Antibody Fv variants against an ArsR family transcriptional regulator

The target, an ArsR family transcriptional regulator from Alphaproteobacteria: MMPLDLLRENSEAMANRLRILSHPDRLLMLCRMSDEEVTVGELVELTGMSQSAVSQHLAKFRDMGLVTVRPDAQTRYYKLVDNDVRQIILALWEICQAGMSGAPDSCASA

The starting antibody Fv: VH: QITLKESGPTLVKPTQTLTLTCTFSGFSLATQPALVSWIRQPPGKALEWLALILTLGTVWNNPSLKSRLTVTKDTSKNQVVLTMTNMDPVDTATYYCARFHYIFGFVWWGQGTLVTVSS VL: DIQMTQSPSSLSTSVGDRVTITCRASQGISKRLAWYQQKPGKAPKLLIYEASKLRSGVASRFSGSGSGTDFTFTISSLQPEDVATYFCQQDYGGSFTFGQGTKLEIK

This is the structural model for those sequences.
């Protein structure tokens, strides 16, 4: 199967993932949730958004199956589990590191 | 939950090639992208980064050792393999595999394996 | 290649004292600096990331500061379990360099 044929079969799902990532706050949140759990409060601190705005983004991520939630007492812990989004985020990091000769903060701190 | 374990010979003669294997548990290289590195520490000395294998298979190497290093990934065995040629007594060190998180740093480390290079 | 110069190389002080360790990078690395603790025979443990941010589960007496080339690691009140070697590490620009370490002991 040619790579173009694979892309045609999956183009809508792939495009939806790229749309999610094309928002600065959502990109920061998903980067922070990659491979480590995070709370709503930590995402509020990271992004500067209101708790309700963070919760709306998390609901969107959960509806798309991108994240899981683990309840522990009164706290909810979120983690990115979608491997395609994780791969895209790591590819962005790799590109940023390779281009870091004059713009060290372009992919700084998420 | 995520664990790494180094395996391979503990004694190598000068000029021989060292092959070390890092085996992962708690995640799958076949389904989950990961940034994996080899790092060594001579007894009583500083850590020295050797290499990082990227998600697409490209390897970033320590420039001073680049000609001696090969790093490969075998996703079916959940392993990353380091090969280092022309070993010398100065290469005596504890060898670690570690997984890098691009925000946090080297979060997950193996226990390390001491490799002694002597006649 | 980015060199990390760490000082002091060793330090002996008392429980309850404030400990300060510095790292200097040979070029600007923004905040791409981490601090590790290593006890004998063990792998390093990550304490501080992005120069100043504390890892989950790490005691609040540990802190870091700095940006660019000059970085500081502080233990606000030394505890017996803090006896270890501490070192910095940069991850700027696709390479990784470690400081030579500071061996911390209690008098």
């Amino acid at each position: 199967m040619m790579p173009l044929d694979l892309l045609r079969e999956n183009s809508e799902a792939m495009a939806n993932r790229l749309r999610i990532l094309s928002h600065p706050d959502r990109l920061l949140m998903l980067c922070r949730m990659s491979d480590e759990e995070v709370t709503v409060g930590e995402l509020v601190e990271l992004t500067g958004m209101s708790q309700s705005a963070v919760s709306q983004h998390l609901a969107k991520f959960r509806d798309m199956g991108l994240v899981t939630v683990r309840p522990d007492a009164q706290t909810r812990y979120y983690k990115l589990v979608d491997n395609d989004v994780r791969q895209i985020i790591l590819a962005l990091w790799e590109i940023c590191q390779a281009g870091m000769s004059g713009a060290p903060d372009s992919c700084a701190s998420a | 939950q995520i664990t790494l374990k180094e395996s391979g010979p503990t004694l190598v003669k000068p000029t021989q090639t060292l092959t070390l294997t890092c085996t992962f548990s708690g995640f799958s290289l076949a389904t989950q992208p990961a940034l994996v590195s080899w790092i060594r520490q001579p007894p009583g000395k500083a850590l020295e980064w050797l290499a990082l294998i990227l998600t697409l298979g490209t390897v970033w190497n320590n420039p001073s050792l680049k000609s001696r290093l090969t790093v490969t990934k075998d996703t079916s065995k959940n392993q990353v393999v380091l090969t280092m040629t022309n070993m010398d007594p100065v290469d005596t060190a504890t060898y670690y595999c570690a997984r890098f998180h691009y925000i946090f740093g080297f979060v997950w480390w193996g226990q390390g394996t001491l490799v002694t290079v002597s006649s | 290649d980015i060199q990390m110069t760490q000082s002091p190389s060793s330090l002996s002080t008392s429980v309850g004292d404030r400990v300060t360790i510095t790292c200097r990078a040979s070029q600007g690395i923004s905040k791409r600096l981490a601090w590790y603790q290593q006890k004998p025979g063990k792998a390093p443990k990550l304490l501080i990331y992005e120069a100043s941010k504390l890892r989950s589960g790490v005691a609040s007496r540990f802190s870091g500061s700095g940006s660019g080339t000059d970085f500081t690691f502080t233990i606000s009140s030394l505890q017996p379990e803090d006896v270890a070697t501490y070192f910095c590490q940069q991850d700027y620009g696709g390479s990784f360099t470690f400081g030579q370490g500071t061996k911390l002991e209690i008098k």

The site combines a helical face, running from Asn83 through Leu90 and Trp93 to Gln97, with a largely polar stretch from Cys31 to Glu36. Binder residues carry H: for the heavy chain or L: for the light, while target residues have no prefix. Numbering is sequential along each chain. All structures and binding effects here come from computation rather than experiment.

Round 1 puts glycine in place of H:Ala34, and the variant is predicted to bind worse than the start. The alanine only grazes Leu90, and the variant cannot be placed reliably on the target. Glycine may loosen the first heavy-chain loop.

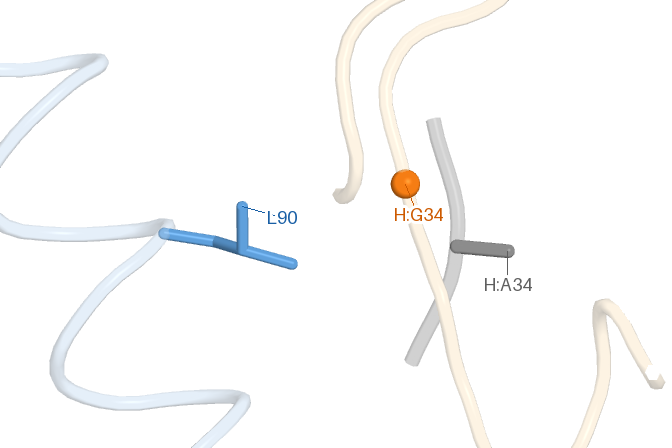
Glycine in place of H:Ala34 near Leu90, with the old side chain gray, the new orange and target residues blue. Only one of the repeated predictions is pictured each time, with dashes for its possible hydrogen bonds; the text counts only contacts that most of the models share.

Round 2 tries tryptophan in place of H:Tyr102, lysine in place of H:Trp108 and valine in place of L:Gly93. The predicted effect is negative. Originally, H:Tyr102 hydrogen-bonds to the Cys31 backbone and lies against Ile89, Leu90 and Trp93, H:Trp108 skims Asp35 and Glu36, and L:Gly93 makes a backbone hydrogen bond with Gln97. The new geometry is too uncertain to show what fails.

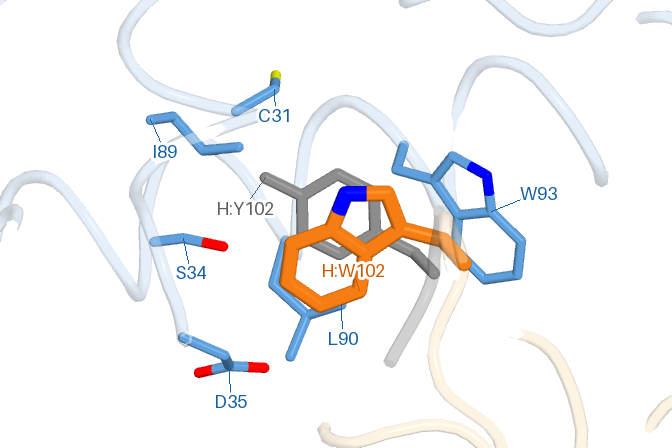
Tryptophan in place of H:Tyr102, with Cys31, Ile89, Leu90 and Trp93.

With valine in place of both H:Leu35 and H:Thr55, and glutamine in place of L:Arg32, round 3 is predicted to weaken binding. H:Leu35 rests on Leu90 and Trp93, H:Thr55 hydrogen-bonds to Gln87 and Glu94, and L:Arg32 hardly reaches Ser109. Valine is shorter than leucine and lacks threonine's hydroxyl. Either could matter, but no dependable structure emerges.

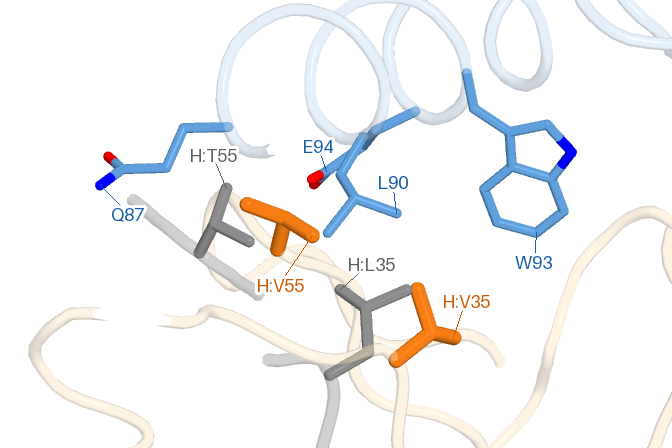
Valine in place of H:Leu35 and H:Thr55, with Gln87, Leu90, Trp93 and Glu94.

Round 4 gives the starting design asparagine in place of H:Pro33, threonine in place of H:Leu56 and asparagine in place of L:Gly94. The modelled interaction gets much stronger, and this variant becomes the current lead. Proline's packing along the helix gives way to backbone hydrogen bonds from H:Asn33 and H:Gln32 to Arg86, perhaps because the loop can now reshape. H:Thr56 only brushes Glu94, and a backbone bond with Gln97 passes from L:Gly94 to L:Asp91. No single swap can be credited.

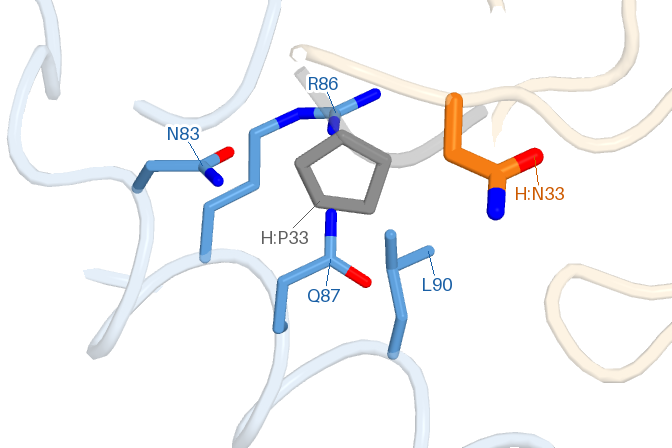
Asparagine in place of H:Pro33, with Asn83, Arg86, Gln87 and Leu90.

Isoleucine in place of H:Tyr102, in round 5, is predicted to strengthen binding and is kept. It retains packing against Cys31, Leu90 and Trp93, but gives up Ser34, Ile89 and the hydrogen bond to Cys31. H:Leu35 shifts from Leu90 to Glu94, and H:Thr55 also gains packing there. The smaller side chain may let the surrounding loops settle more comfortably.

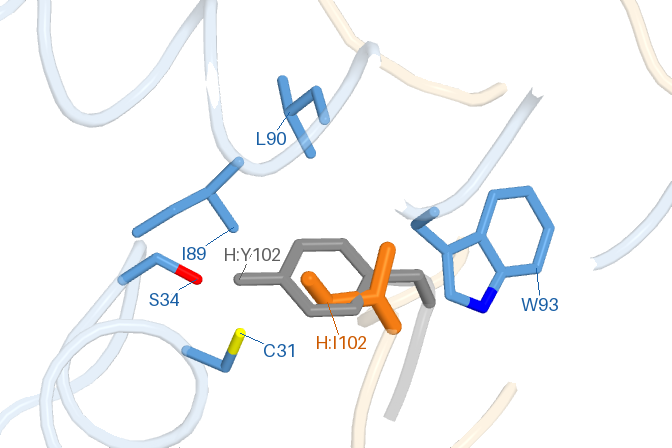
Isoleucine in place of H:Tyr102, with Cys31, Leu90 and Trp93.

Round 6 puts tryptophan in place of H:Phe104, and the predicted effect is negative. Phenylalanine lies against both Arg32 and Glu36, whereas tryptophan keeps only Glu36, suggesting that the larger ring fits this charged patch poorly.

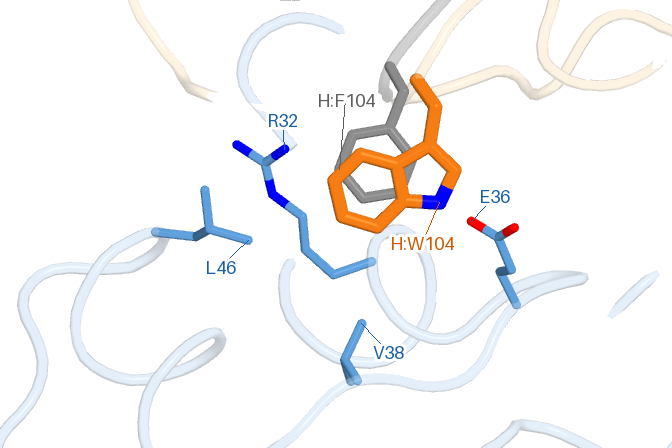
Tryptophan in place of H:Phe104, with Arg32, Glu36, Val38 and Leu46.

Round 7 combines tyrosine in place of H:Leu54, histidine in place of H:Thr55 and asparagine in place of H:Trp108. The variant is predicted to bind far worse. In the current lead, H:Leu54 leans on Glu94, H:Thr55 hydrogen-bonds to it, and H:Trp108 meets Asp35. Disturbing both parts of the site may be costly, though the new contacts cannot be reliably modelled.

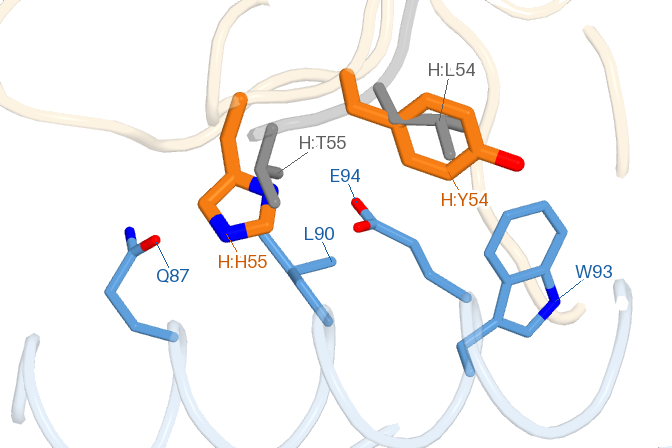
Tyrosine in place of H:Leu54 and histidine in place of H:Thr55, overlaid on the current lead's pose near Leu90, Trp93 and Glu94.

Round 8 takes tyrosine in place of H:Leu54 with valine in place of both H:Thr56 and L:Lys53. The modelled interaction gets much weaker. H:Val56 stays marginal at Glu94, and L:Val53 loses a faint contact with Leu46. The tyrosine reaches Trp93 as well as Glu94, but H:Trp60 leaves Trp93 and Ala98, and H:Ile102 leaves Leu90. The added ring may displace more useful packing.

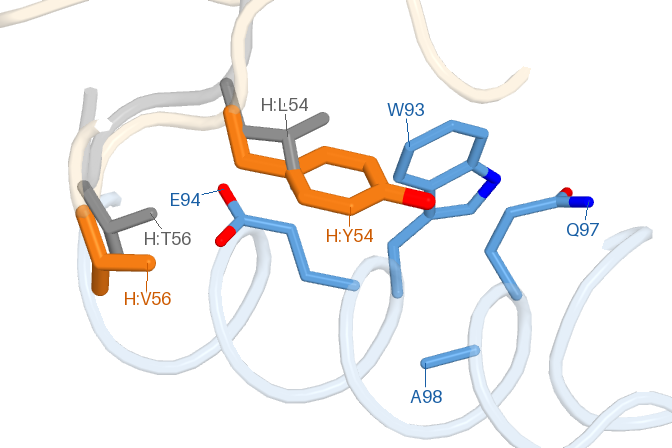
Tyrosine in place of H:Leu54 and valine in place of H:Thr56, with Trp93, Glu94, Gln97 and Ala98.

Round 9 puts alanine in place of H:His101 and leucine in place of both L:Lys53 and L:Asp91. The predicted effect is positive, and all three swaps join the current lead. Alanine sits against Asp35, surrendering histidine's Arg32 contact and hydrogen bond to the Ser34 backbone. L:Leu53 settles onto Glu45 and Leu46, while L:Leu91 preserves the backbone bond with Gln97. The added nonpolar packing is a plausible contributor, but is not tested alone.

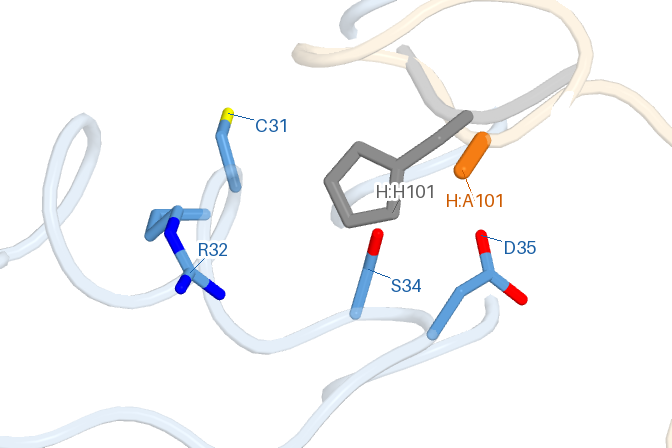
Alanine in place of H:His101, with Arg32, Ser34 and Asp35.

Tryptophan in place of H:Ile102, in round 10, is predicted to weaken binding sharply. It keeps Cys31 and Trp93 but trades Leu90 for Ile89. Gains elsewhere, including H:Leu35 on Leu90 and H:Leu52 on Trp93, do not compensate. Together with round 5, this suggests that bulky rings suit the position poorly.

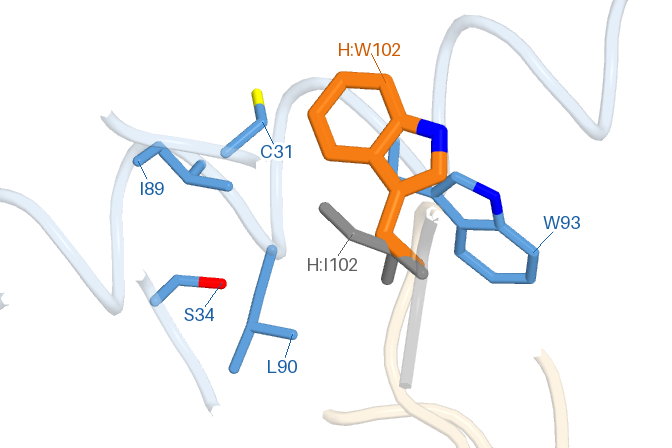
Tryptophan in place of H:Ile102, with Cys31, Ile89, Leu90 and Trp93.

With tyrosine in place of H:Phe100 and valine in place of H:Phe104, the round 11 variant is predicted to bind better and becomes the current lead. Tyrosine maintains the contact with Trp93, while valine keeps Arg32 and releases Glu36. H:Leu35 regains Leu90, H:Leu52 meets Trp93, and H:Ile102 adds a backbone hydrogen bond with Asp35. Less bulk beside Arg32 may improve the fit, consistent with round 6, although either swap could be responsible.

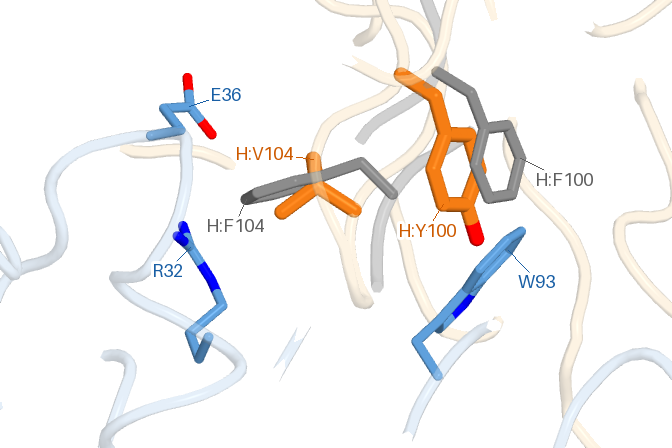
Tyrosine in place of H:Phe100 and valine in place of H:Phe104, with Arg32, Glu36 and Trp93.

Round 12 tries arginine in place of H:Ala34 and aspartate in place of H:Leu54. The predicted effect is strongly negative. Arginine forms a salt bridge with Asp35 but brings positive charge near Arg86, which alanine merely grazed. Aspartate sets a negative charge against Glu94, where leucine was neutral. Repulsion at either spot may explain why H:Gln32 loses its backbone bonds with Arg86 and Gln87, and H:Trp60 loses Trp93.

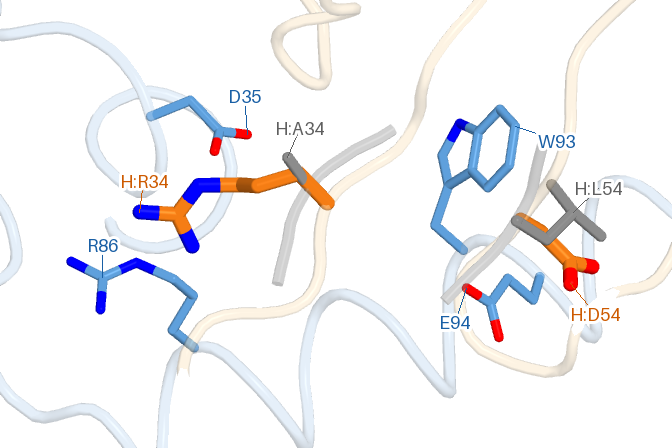
Arginine in place of H:Ala34 and aspartate in place of H:Leu54, with Asp35, Arg86 and Glu94.

Serine in place of H:Thr55 and histidine in place of L:Tyr92, in round 13, leave predicted binding about the same, and neither is kept. Serine loses threonine's packing against Leu90 and Glu94 but preserves the hydrogen bonds to Glu94. Histidine rests on Met100 as tyrosine does.

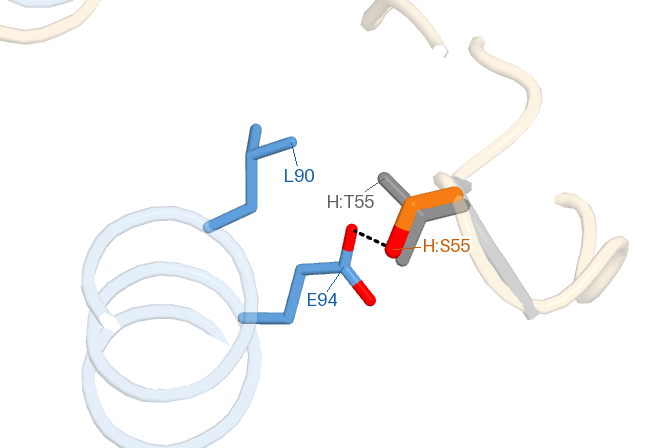
Serine in place of H:Thr55, with Leu90 and Glu94.

Round 14 puts tyrosine in place of H:Ile102, phenylalanine in place of H:Val104 and lysine in place of L:Leu53. The modelled interaction gets far weaker. Tyrosine exchanges Cys31 and Leu90 for Ile89, phenylalanine adds Glu36 while H:Val107 loses it, and lysine forfeits the packing against Glu45 and Leu46. All three restore starting residues, so the result agrees with rounds 5, 9 and 11 without separating their contributions.

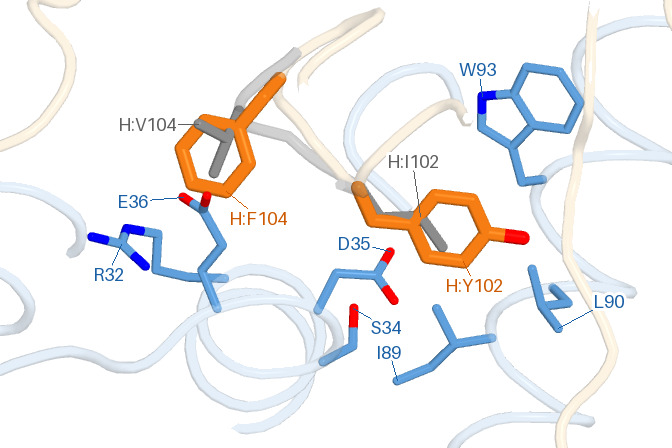
Tyrosine in place of H:Ile102 and phenylalanine in place of H:Val104, with Arg32, Glu36, Ile89 and Trp93.

Round 15 tests asparagine in place of H:Ile102. The predicted effect is roughly neutral, and isoleucine stays. Asparagine retains Cys31 and the backbone bond with Asp35 but loses Leu90 and Trp93, while H:Tyr100 gains a possibly compensating hydrogen bond to Trp93. Modest size appears to matter more here than nonpolar character.

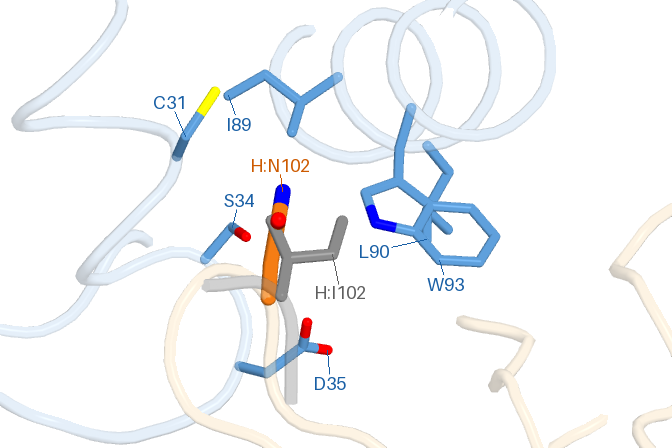
Asparagine in place of H:Ile102, with Cys31, Asp35, Leu90 and Trp93.

In round 16, serine in place of H:Thr55 on its own leaves the modelled interaction essentially unchanged, and the current lead stands. Again the packing goes while the Glu94 hydrogen bonds remain, implying that threonine's methyl group is dispensable.

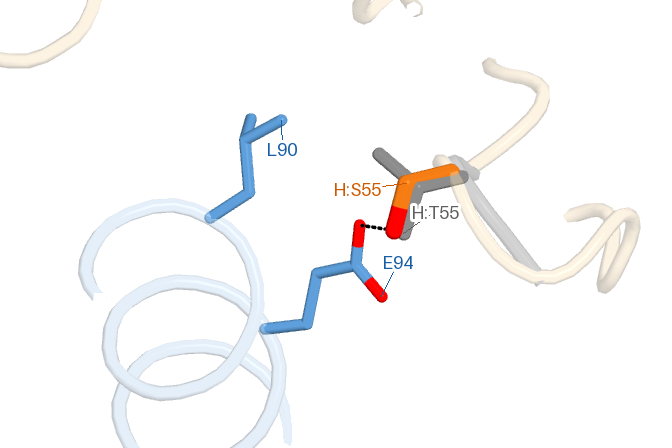
Serine in place of H:Thr55, beside Leu90 and Glu94.

Leucine in place of H:Ala101, in round 17, is predicted to weaken binding. It reaches Glu36 as well as Asp35, but H:Thr31 loses its backbone bond with Asn83, H:Leu35 leaves Leu90, and H:Leu52 leaves Trp93. L:Arg55 also approaches the like-charged Arg32. The longer side chain may tilt the binder away from the helix.

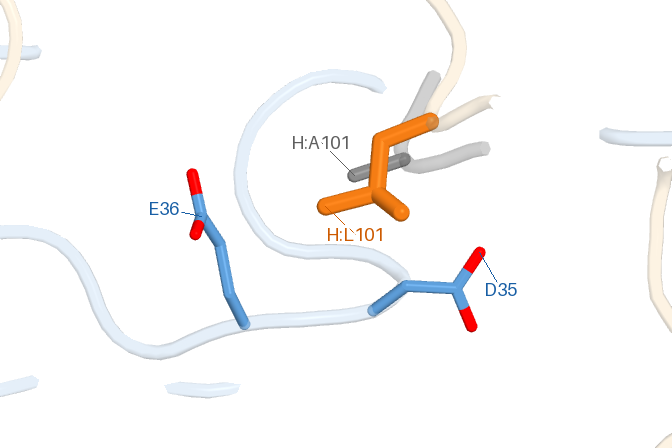
Leucine in place of H:Ala101, with Asp35 and Glu36.

The best design overall is that of round 11, with a confidently modelled interface and far stronger predicted binding than the start: VH: QITLKESGPTLVKPTQTLTLTCTFSGFSLATQNALVSWIRQPPGKALEWLALILTTGTVWNNPSLKSRLTVTKDTSKNQVVLTMTNMDPVDTATYYCARYAIIVGFVWWGQGTLVTVSS VL: DIQMTQSPSSLSTSVGDRVTITCRASQGISKRLAWYQQKPGKAPKLLIYEASLLRSGVASRFSGSGSGTDFTFTISSLQPEDVATYFCQQLYGNSFTFGQGTKLEIK

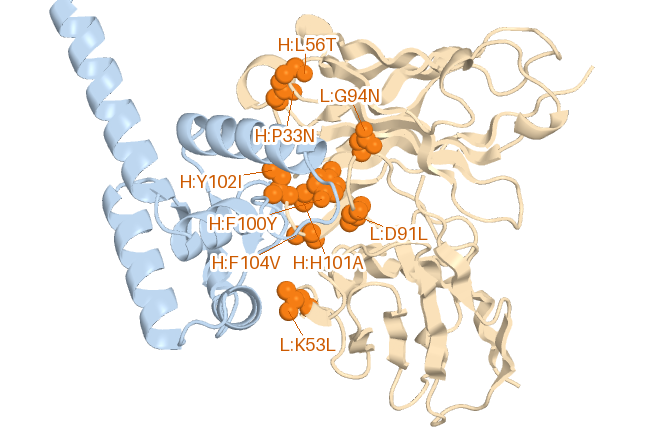
The whole final complex, with the target pale blue, the binder pale orange and side chains that differ from the start as orange spheres.

The predictions favor nonpolar and aromatic cover over the Leu90 and Trp93 patch, supplied by H:Leu35, H:Leu52, H:Trp60, H:Tyr100, H:Ile102 and L:Phe96. Backbone hydrogen bonds flank it, linking H:Thr31, H:Gln32 and H:Asn33 to the Asn83–Gln87 stretch, and L:Leu91 and L:Gly93 to Gln97. Glu94 is served by a small hydroxyl-bearing residue at H:55, either threonine or serine. Across the site, H:Arg99 and L:Arg55 form salt bridges with Asp35 and Glu36, and nonpolar L:Leu53 covers Glu45 and Leu46.

In the third heavy-chain loop, the predictions favor compact side chains: alanine at H:101, isoleucine or asparagine at H:102, and probably valine at H:104. They disfavor leucine at H:101, large rings at H:102 and tryptophan at H:104. Combined swaps argue more tentatively against proline at H:33, tyrosine at H:54, and like charges beside Arg86 or Glu94. A larger residue that gains a contact of its own can cost its neighbors theirs.